Substitutions in a nanobody directed at a thioredoxin-like fold protein

The target is a thioredoxin-like fold domain-containing protein from the Terrabacteria group.

Target sequence: MTETAAPVFALLTQDDCPQCTRLKRMLEQPLRGRFTDQIQVVHRQEHPGAFSELTAQHGIRSTPALLHLASGRLLTETGSLGEVSAFLNSAVSAS

Starting nanobody, numbered sequentially along the chain: EVQLVESGGGLVQPGRSLTLSCAASGFPVRYNEMGWYRQAPGKQRELVAAIDGDIIRYADSVKGRFTISRDNAKNSIYLQMNSLRPEDTALYYCARRILRLSGRTVYVWGQGTQVTVSS

The predicted pose of the binder on its target:
Amino acid sequence: MTETAAPVFALLTQDDCPQCTRLKRMLEQPLRGRFTDQIQVVHRQEHPGAFSELTAQHGIRSTPALLHLASGRLLTETGSLGEVSAFLNSAVSAS
Amino acid sequence: EVQLVESGGGLVQPGRSLTLSCAASGFPVRYNEMGWYRQAPGKQRELVAAIDGDIIRYADSVKGRFTISRDNAKNSIYLQMNSLRPEDTALYYCARRILRLSGRTVYVWGQGTQVTVSS
């Protein structure tokens, strides 16, 4: 059985990151998991190699970070539901 | 769609070599932990080799004999298996190891390619 749709975004996270926890909750609850199948999580402690590759390639210096993989567009200020929702929706509809 | 397609398995004599290939589509292998796993009859699936960026891990039973590699341009990983032994007989799977938002680890598997080492 083929797995879910190809990821559109990467979500970079790490341990001891309260804002990462908040963003994950936001994606699960008010956004109702609508983007879960489209987001690849790259956690620094779990996948240090992939984390290092993505942060170097895209100039990412903080977590959490949402990255649109095809374009390189980056959202690092993730405290606003509206901004997170807009970021995710604009990239998904572009295709 | 995410897909992993293994190839290169077969029947070989002990001491011979075999190269497995895994072509990935729907995601870049460069930004993902990829690995080779194997399952012998009656046993649990076990890690053989994993690659995450430039970090490589091997099961103790294959160190010095097997080599994992990645070709980002072909979006593929490989397993070079040298000095094959009968105990290497198994169904070999390519896998993508994913961390979900919940914190759980999930594997995306290919269908597997059979390697049989026999006289």

All structures and effects on binding described here are computed predictions, not measurements.

Step 1. Binder Glu33, in CDR1, hydrogen-bonds to and rests against target His47, and is changed to Gln. The main point about this substitution is that it weakens the predicted interaction, so the starting design remains the parent sequence. Gln33 still lies against His47 but bonds to the backbone of target Glu46 instead, suggesting that a carboxylate is the better partner for the histidine.

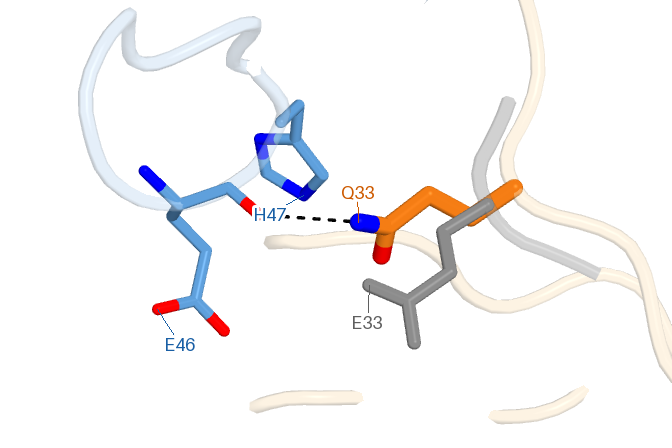
Glu33 to Gln beside target Glu46 and His47, with the old side chain gray, the new one orange and target residues blue. In every panel, a dashed line is a polar contact in that particular model; only those that persist from model to model count as bonds in the text.

Step 2. Arg97 to Lys alters a CDR3 residue that forms a salt bridge with target Glu46 and bonds through its backbone to target His47. With lysine in place, the binder is predicted to outperform the parent sequence, and replaces it. Lys97 only grazes both partners, while binder Val2 gains contact with target Thr4. The salt bridge appears dispensable, although the contacts do not fully explain the gain.

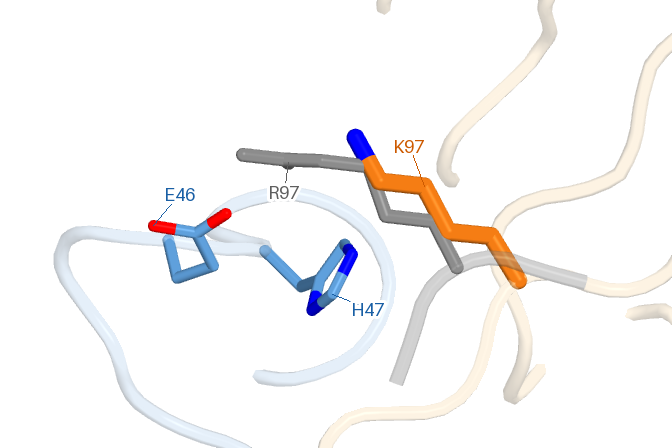
Arg97 to Lys beside target Glu46 and His47.

Step 3. Arg100 to Glu and Val106 to Ile are combined in CDR3, where Arg100 brushes target Thr2, Glu3, Asp37 and Val41, and Val106 rests on Glu3. Predicted affinity falls sharply, and the pair is discarded. Glu100 only brushes Val41, Ile106 has no stable contact, and binder Tyr31 loses target Gln57. The two effects cannot be separated here.

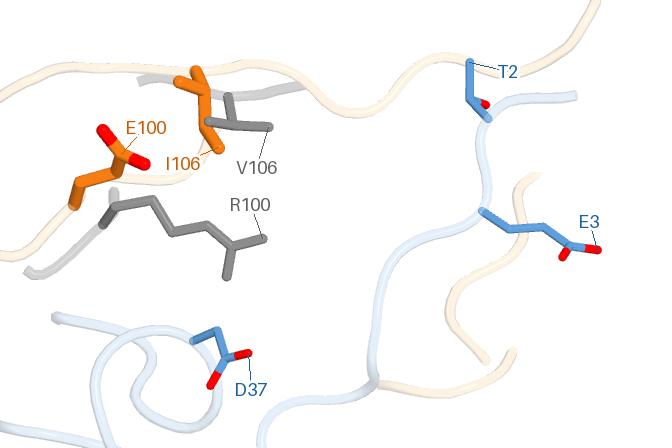
Arg100 to Glu and Val106 to Ile, with target Thr2, Glu3 and Asp37.

Step 4. Val108 to Lys replaces another CDR3 residue lying against target Glu3. The essential result is a weaker predicted interaction, and valine stays. Despite its complementary charge, Lys108 finds no lasting partner, and binder Val2 and Tyr31 lose their packing against target Thr4 and Gln57, respectively. A compact side chain may fit better here.

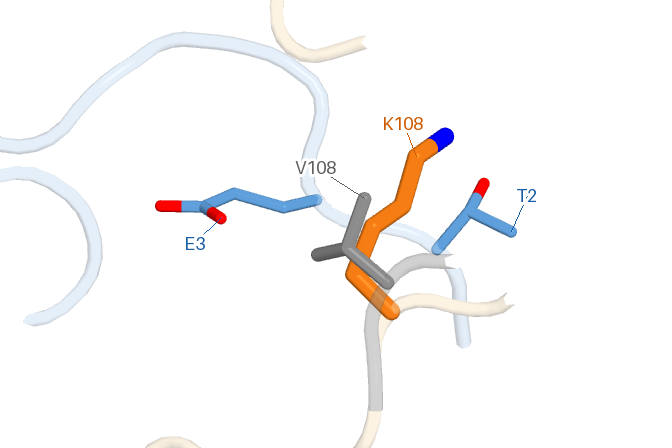
Val108 to Lys near target Thr2 and Glu3.

Step 5. Asp52 to Glu lengthens a CDR2 residue that contacts target His47 and Gly49 and hydrogen-bonds to the backbone of Gly49 and Ala50. With glutamate in place, the binder is predicted to fall far below the parent sequence, which is retained. No reliable binding arrangement emerges. Since the charge is unchanged, the extra methylene probably spoils the geometry of those backbone bonds.

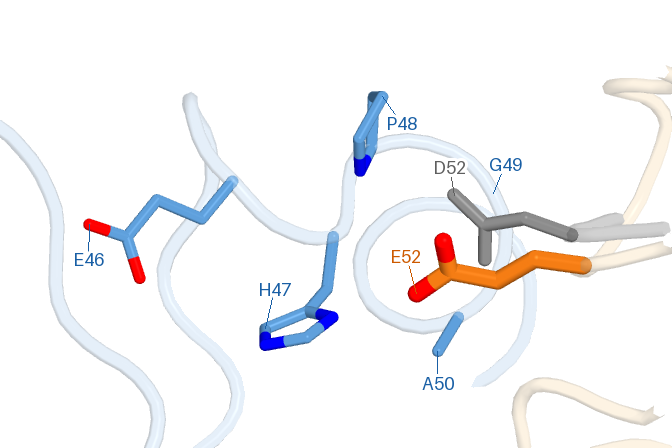
Asp52 to Glu beside the target segment from Glu46 to Ala50.

Step 6. Gly26 to Ala, Ile55 to Val and Ile98 to Arg alter CDR1, CDR2 and CDR3 in turn. Gly26 grazes target Ala6, Ile55 sits against target Pro48, and Ile98 grazes target Gln40. Modelled affinity is much reduced, and none is kept. Arg98 bonds to the target Ile39 backbone and joins binder Arg96 in pairing with target Glu3, while binder Arg100 pairs with target Asp37. These salt bridges apparently fail to offset the losses: Val55 leaves Pro48, Arg96 leaves target Pro7 and Gln40, and binder Tyr31 leaves target Gln57.

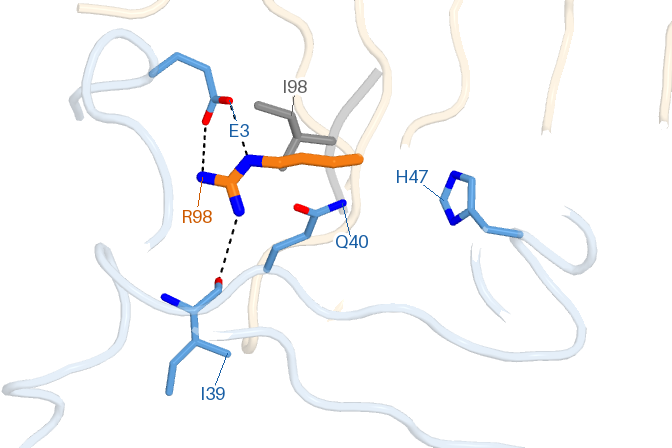
Ile98 to Arg with target Glu3, Ile39, Gln40 and His47.

Step 7. Asp54 to Arg accompanies Lys97 to Arg and Arg100 to Ala. Asp54, in CDR2, lies near the like-charged target Glu53, while the other two make only glancing contacts. What matters most is that the predicted interaction weakens greatly, so the set is dropped. The binder shifts, bringing Ala100 against target Asp37, leaving neither new arginine a steady partner and separating binder Val2 from target Thr4. This displacement may account for the loss.

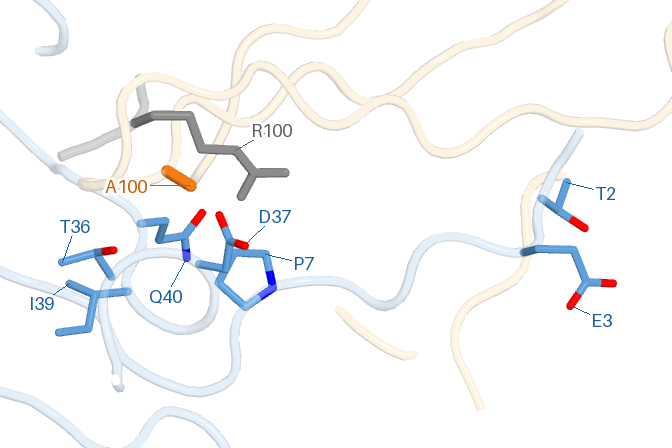
Arg100 to Ala among target residues including Thr36, Asp37 and Gln40.

Step 8. Asp54 to Arg is now joined by Ile98 to Trp and Arg100 to Glu, at positions near target Glu53, Gln40 and Asp37, respectively. With these in place, the binder is predicted to surpass the parent sequence, and all three are carried forward. Trp98 lies against Gln40, Arg54 grazes Glu53, and binder Phe27 replaces binder Arg96 against target Pro7. Broader aromatic packing and relief of charge repulsion are plausible causes, but neither is isolated. Arg54 and Glu100 each appeared in a rejected set, so context seems important.

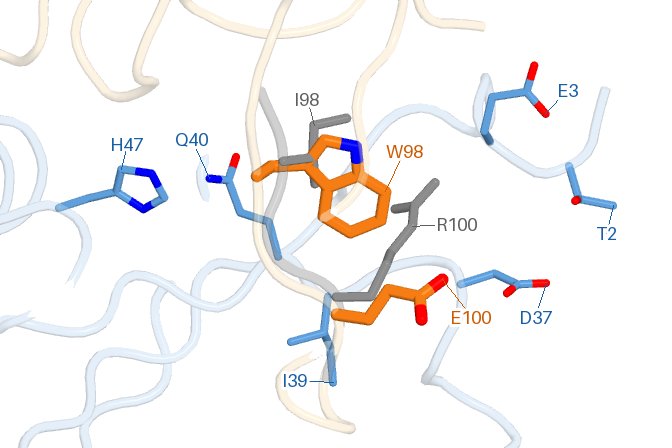
Arg100 to Glu and Ile98 to Trp, with target residues including Glu3, Asp37 and Gln40.

Step 9. Val106 to Ile is made alone, at a position that now only skims target Glu3. Predicted affinity is essentially maintained, and the parent sequence stands. The larger Ile106 packs against Glu3, a contact that seems to add little.

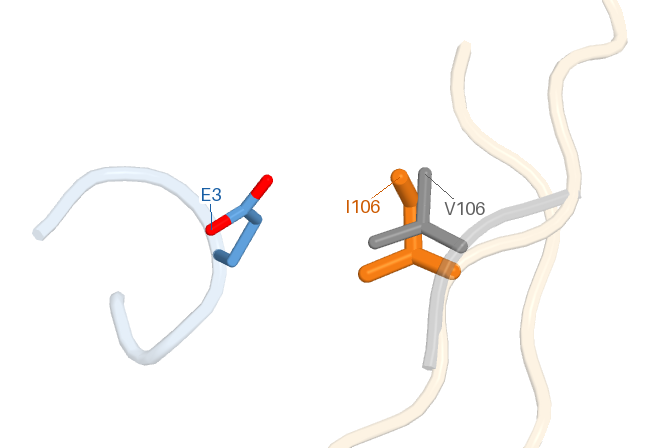
Val106 to Ile beside target Glu3.

Step 10. Gly53 to Pro in CDR2 is paired with Ser102 to Thr in CDR3. Gly53 lightly touches target Gly49, Ala50 and Glu53, whereas Ser102 has no stable contact. The central finding is a far weaker predicted interaction, and both are rejected. The variant cannot be placed with confidence. Proline may distort the loop beside binder Asp52, though a contribution from Thr102 is not excluded.

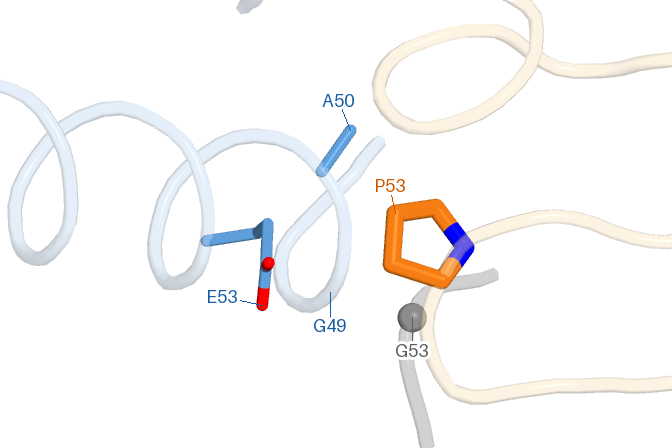
Gly53 to Pro near target Gly49, Ala50 and Glu53.

Step 11. Tyr31 to Arg replaces a CDR1 ring lying against Glu53, Leu54 and Gln57 of a target helix. With arginine in place, the binder is predicted to trail the parent sequence by a wide margin, so tyrosine stays. No dependable arrangement is found, suggesting that possible attraction to Glu53 cannot replace the packing of the ring.

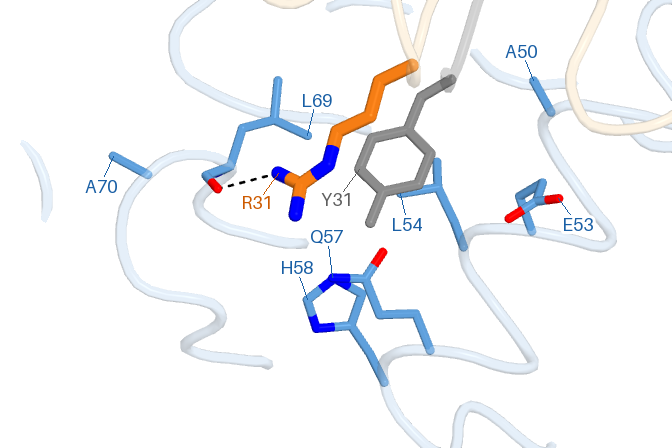
Tyr31 to Arg with target residues including Glu53, Leu54 and Gln57.

Step 12. Leu99 to Ile alters a CDR3 residue that contacts target Val41 and Glu46 and shares a backbone hydrogen bond with Val41, in a strand. Computed affinity drops steeply, and leucine is kept. Ile99 preserves these interactions and also reaches target His47, so the contacts do not explain the loss.

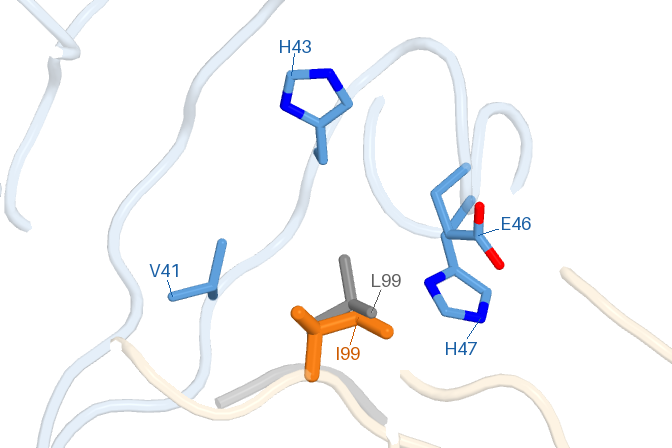
Leu99 to Ile with target Val41, His43, Glu46 and His47.

Step 13. Val29 to Ala in CDR1 is combined with Val106 to Arg. Val29 has no steady partner on the target, and Val106 skims target Glu3. The key observation is a stronger predicted interaction, making this the new parent sequence. Neither new residue holds a stable contact, but binder Tyr31 now reaches target Leu69. The benefit may be indirect, through loop positioning, and cannot be assigned to either substitution.

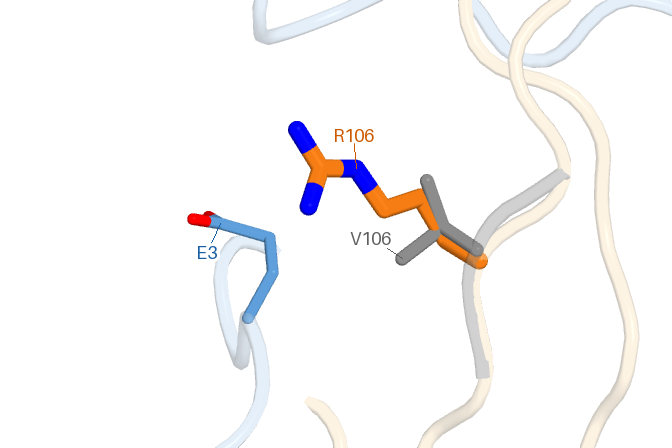
Val106 to Arg near target Glu3.

Step 14. Lys97 to Arg and Tyr107 to Phe are made in CDR3, where Lys97 grazes target Glu46 and His47 and Tyr107 has no lasting contact. With both in place, the binder is predicted roughly to match the parent sequence, which is retained. Arg97 restores the Glu46 salt bridge and bonds to His47, while Phe107 brushes target Glu3. Again, the bridge seems to offer little net benefit.

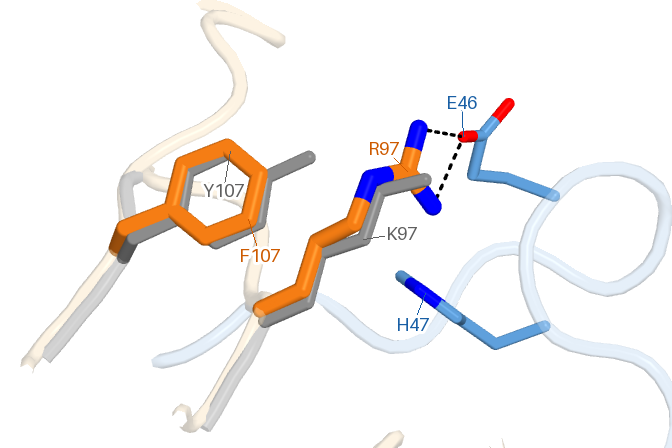
Lys97 to Arg and Tyr107 to Phe, with target Glu46 and His47.

Step 15. Tyr31 to Asn replaces a residue that now contacts target Glu53, Leu54 and Leu69 and hydrogen-bonds to target His58. Expected affinity is far lower, and the substitution is dropped. Asn31 keeps Leu54 and bonds to target Gln57, while binder Phe27 loses target Pro7. A small amide probably cannot cover the surface that tyrosine spans.

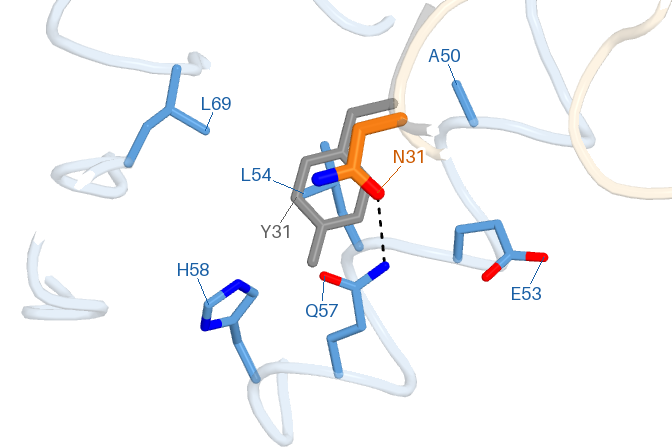
Tyr31 to Asn with target residues including Leu54, Gln57, His58 and Leu69.

Step 16. Lys97 to Arg and Tyr107 to Phe return together with Trp98 to Ile, which replaces the ring lying on target Gln40. The point to note is that the predicted interaction weakens, so the parent sequence stands. Arg97 pairs with target Glu46, but Ile98 has no steady contact, binder Arg96 loses its bond to Gln40, and binder Leu99 detaches from target Val41. Because the other two substitutions were about neutral in step 14, removing tryptophan is the likely cause.

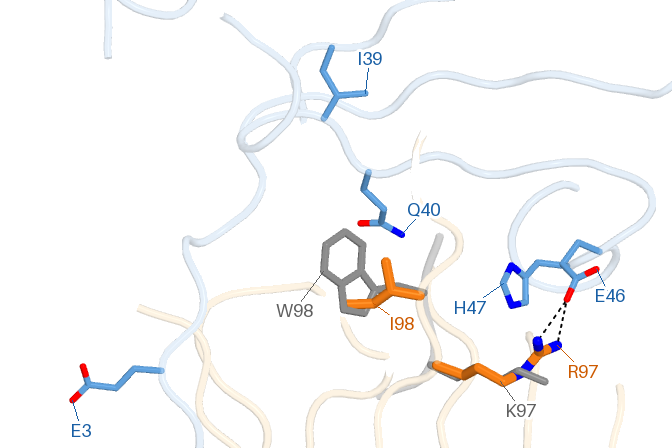
Trp98 to Ile and Lys97 to Arg, with target residues including Gln40, Glu46 and His47.

Step 17. Tyr31 to Thr, at the target helix, is paired with Leu101 to Tyr, at a CDR3 position resting on target Leu27. With this pair in place, the binder is predicted to fare far worse than the parent sequence, and is discarded. Tyr101 engages target Leu11, Lys24, Glu28, Thr36, Ile39 and Val41, whereas Thr31 contacts only target Ala50. The binder shifts, and its Val2 and Glu33 lose their hydrogen bonds to the target. Extensive local contact apparently does not compensate, although Tyr101 is untested alone.

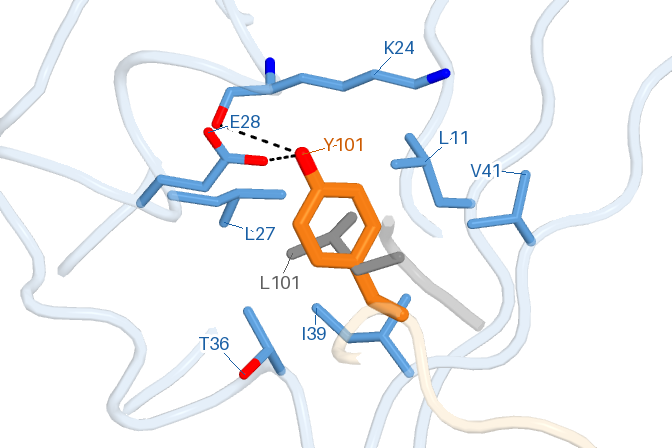
Leu101 to Tyr with target residues including Lys24, Leu27, Glu28 and Ile39.

Step 18. Arg30 to His, Tyr31 to Glu and Trp98 to Lys are combined. Arg30, in CDR1, grazes target Ala50 and Glu53, while the two rings lie on the target helix and Gln40, respectively. Predicted affinity declines severely, and none is retained. No credible complex is modelled. Exchanging both aromatic residues for charged ones is a likely cause, and Glu31 might also repel Glu53.

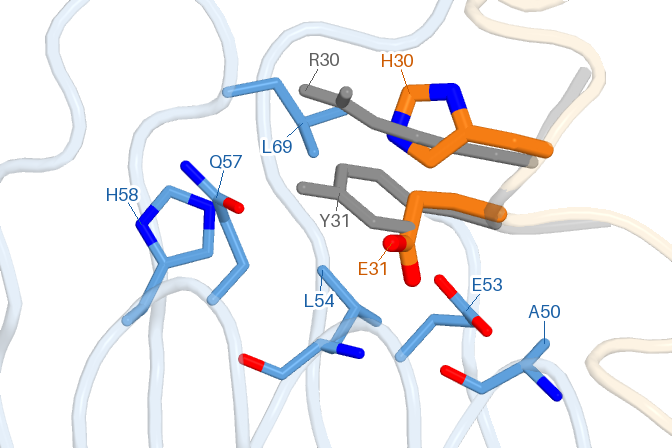
Tyr31 to Glu and Arg30 to His, laid onto the earlier design's pose, with target residues including Glu53, Leu54 and His58.

Step 19. Leu99 to Ile is repeated in the current parent sequence, where leucine still contacts target Val41 and Glu46. The main result is a weaker predicted interaction, and leucine again stays. Ile99 keeps the backbone bond to Val41 but loses the packing, and contacts elsewhere rearrange. Taken with step 12, this suggests that branching next to the backbone is poorly accommodated here.

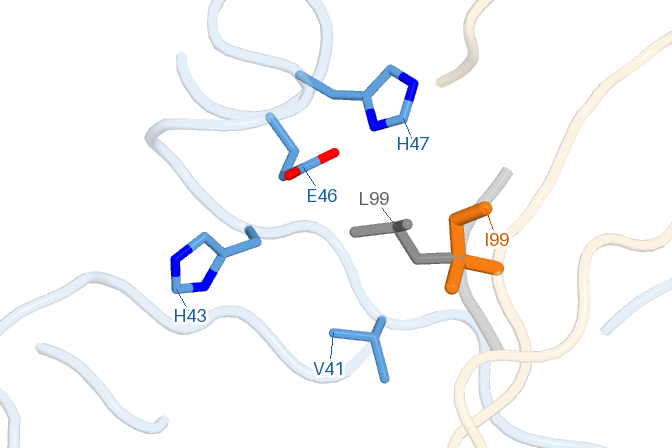
Leu99 to Ile beside target Val41, His43, Glu46 and His47.

The best design is that of step 13, which is predicted to bind far better than the starting nanobody, with a confidently modelled interface. It carries Val29 to Ala, Asp54 to Arg, Arg97 to Lys, Ile98 to Trp, Arg100 to Glu and Val106 to Arg.

Final sequence: EVQLVESGGGLVQPGRSLTLSCAASGFPARYNEMGWYRQAPGKQRELVAAIDGRIIRYADSVKGRFTISRDNAKNSIYLQMNSLRPEDTALYYCARKWLELSGRTRYVWGQGTQVTVSS

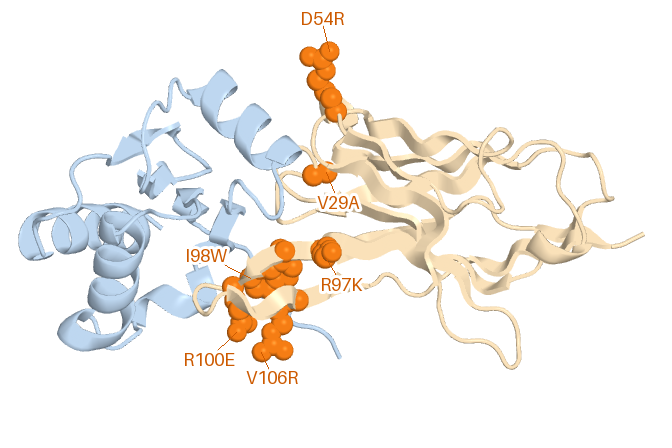
The final complex, with the target pale blue, the binder pale orange and side chains that differ from the start as orange spheres.

The predictions favor a binder with closely fitted side chains in all three loops. Binder Tyr31 supplies a ring for target Glu53, Leu54 and Leu69, along with a hydrogen bond to His58. Around the target segment from His47 to Ala50, the preference is for the binder's acidic Glu33 and short Asp52, probably supported by Gly53 and Ile55. Along the target strand, Gln40 is best served by the large ring of binder Trp98 and a hydrogen bond from Arg96, and target Val41 by binder Leu99. Lysine is at least as suitable as arginine at binder position 97, and valine is preferred to lysine at 108.

The predictions disfavor small or charged replacements for Tyr31, removal of the Trp98 ring, and even conservative substitutions at positions 33, 52 and 99. Additional salt bridges or contacts are no assurance of stronger predicted binding, particularly when they come with a shift of the binder or the loss of its existing packing and hydrogen bonds.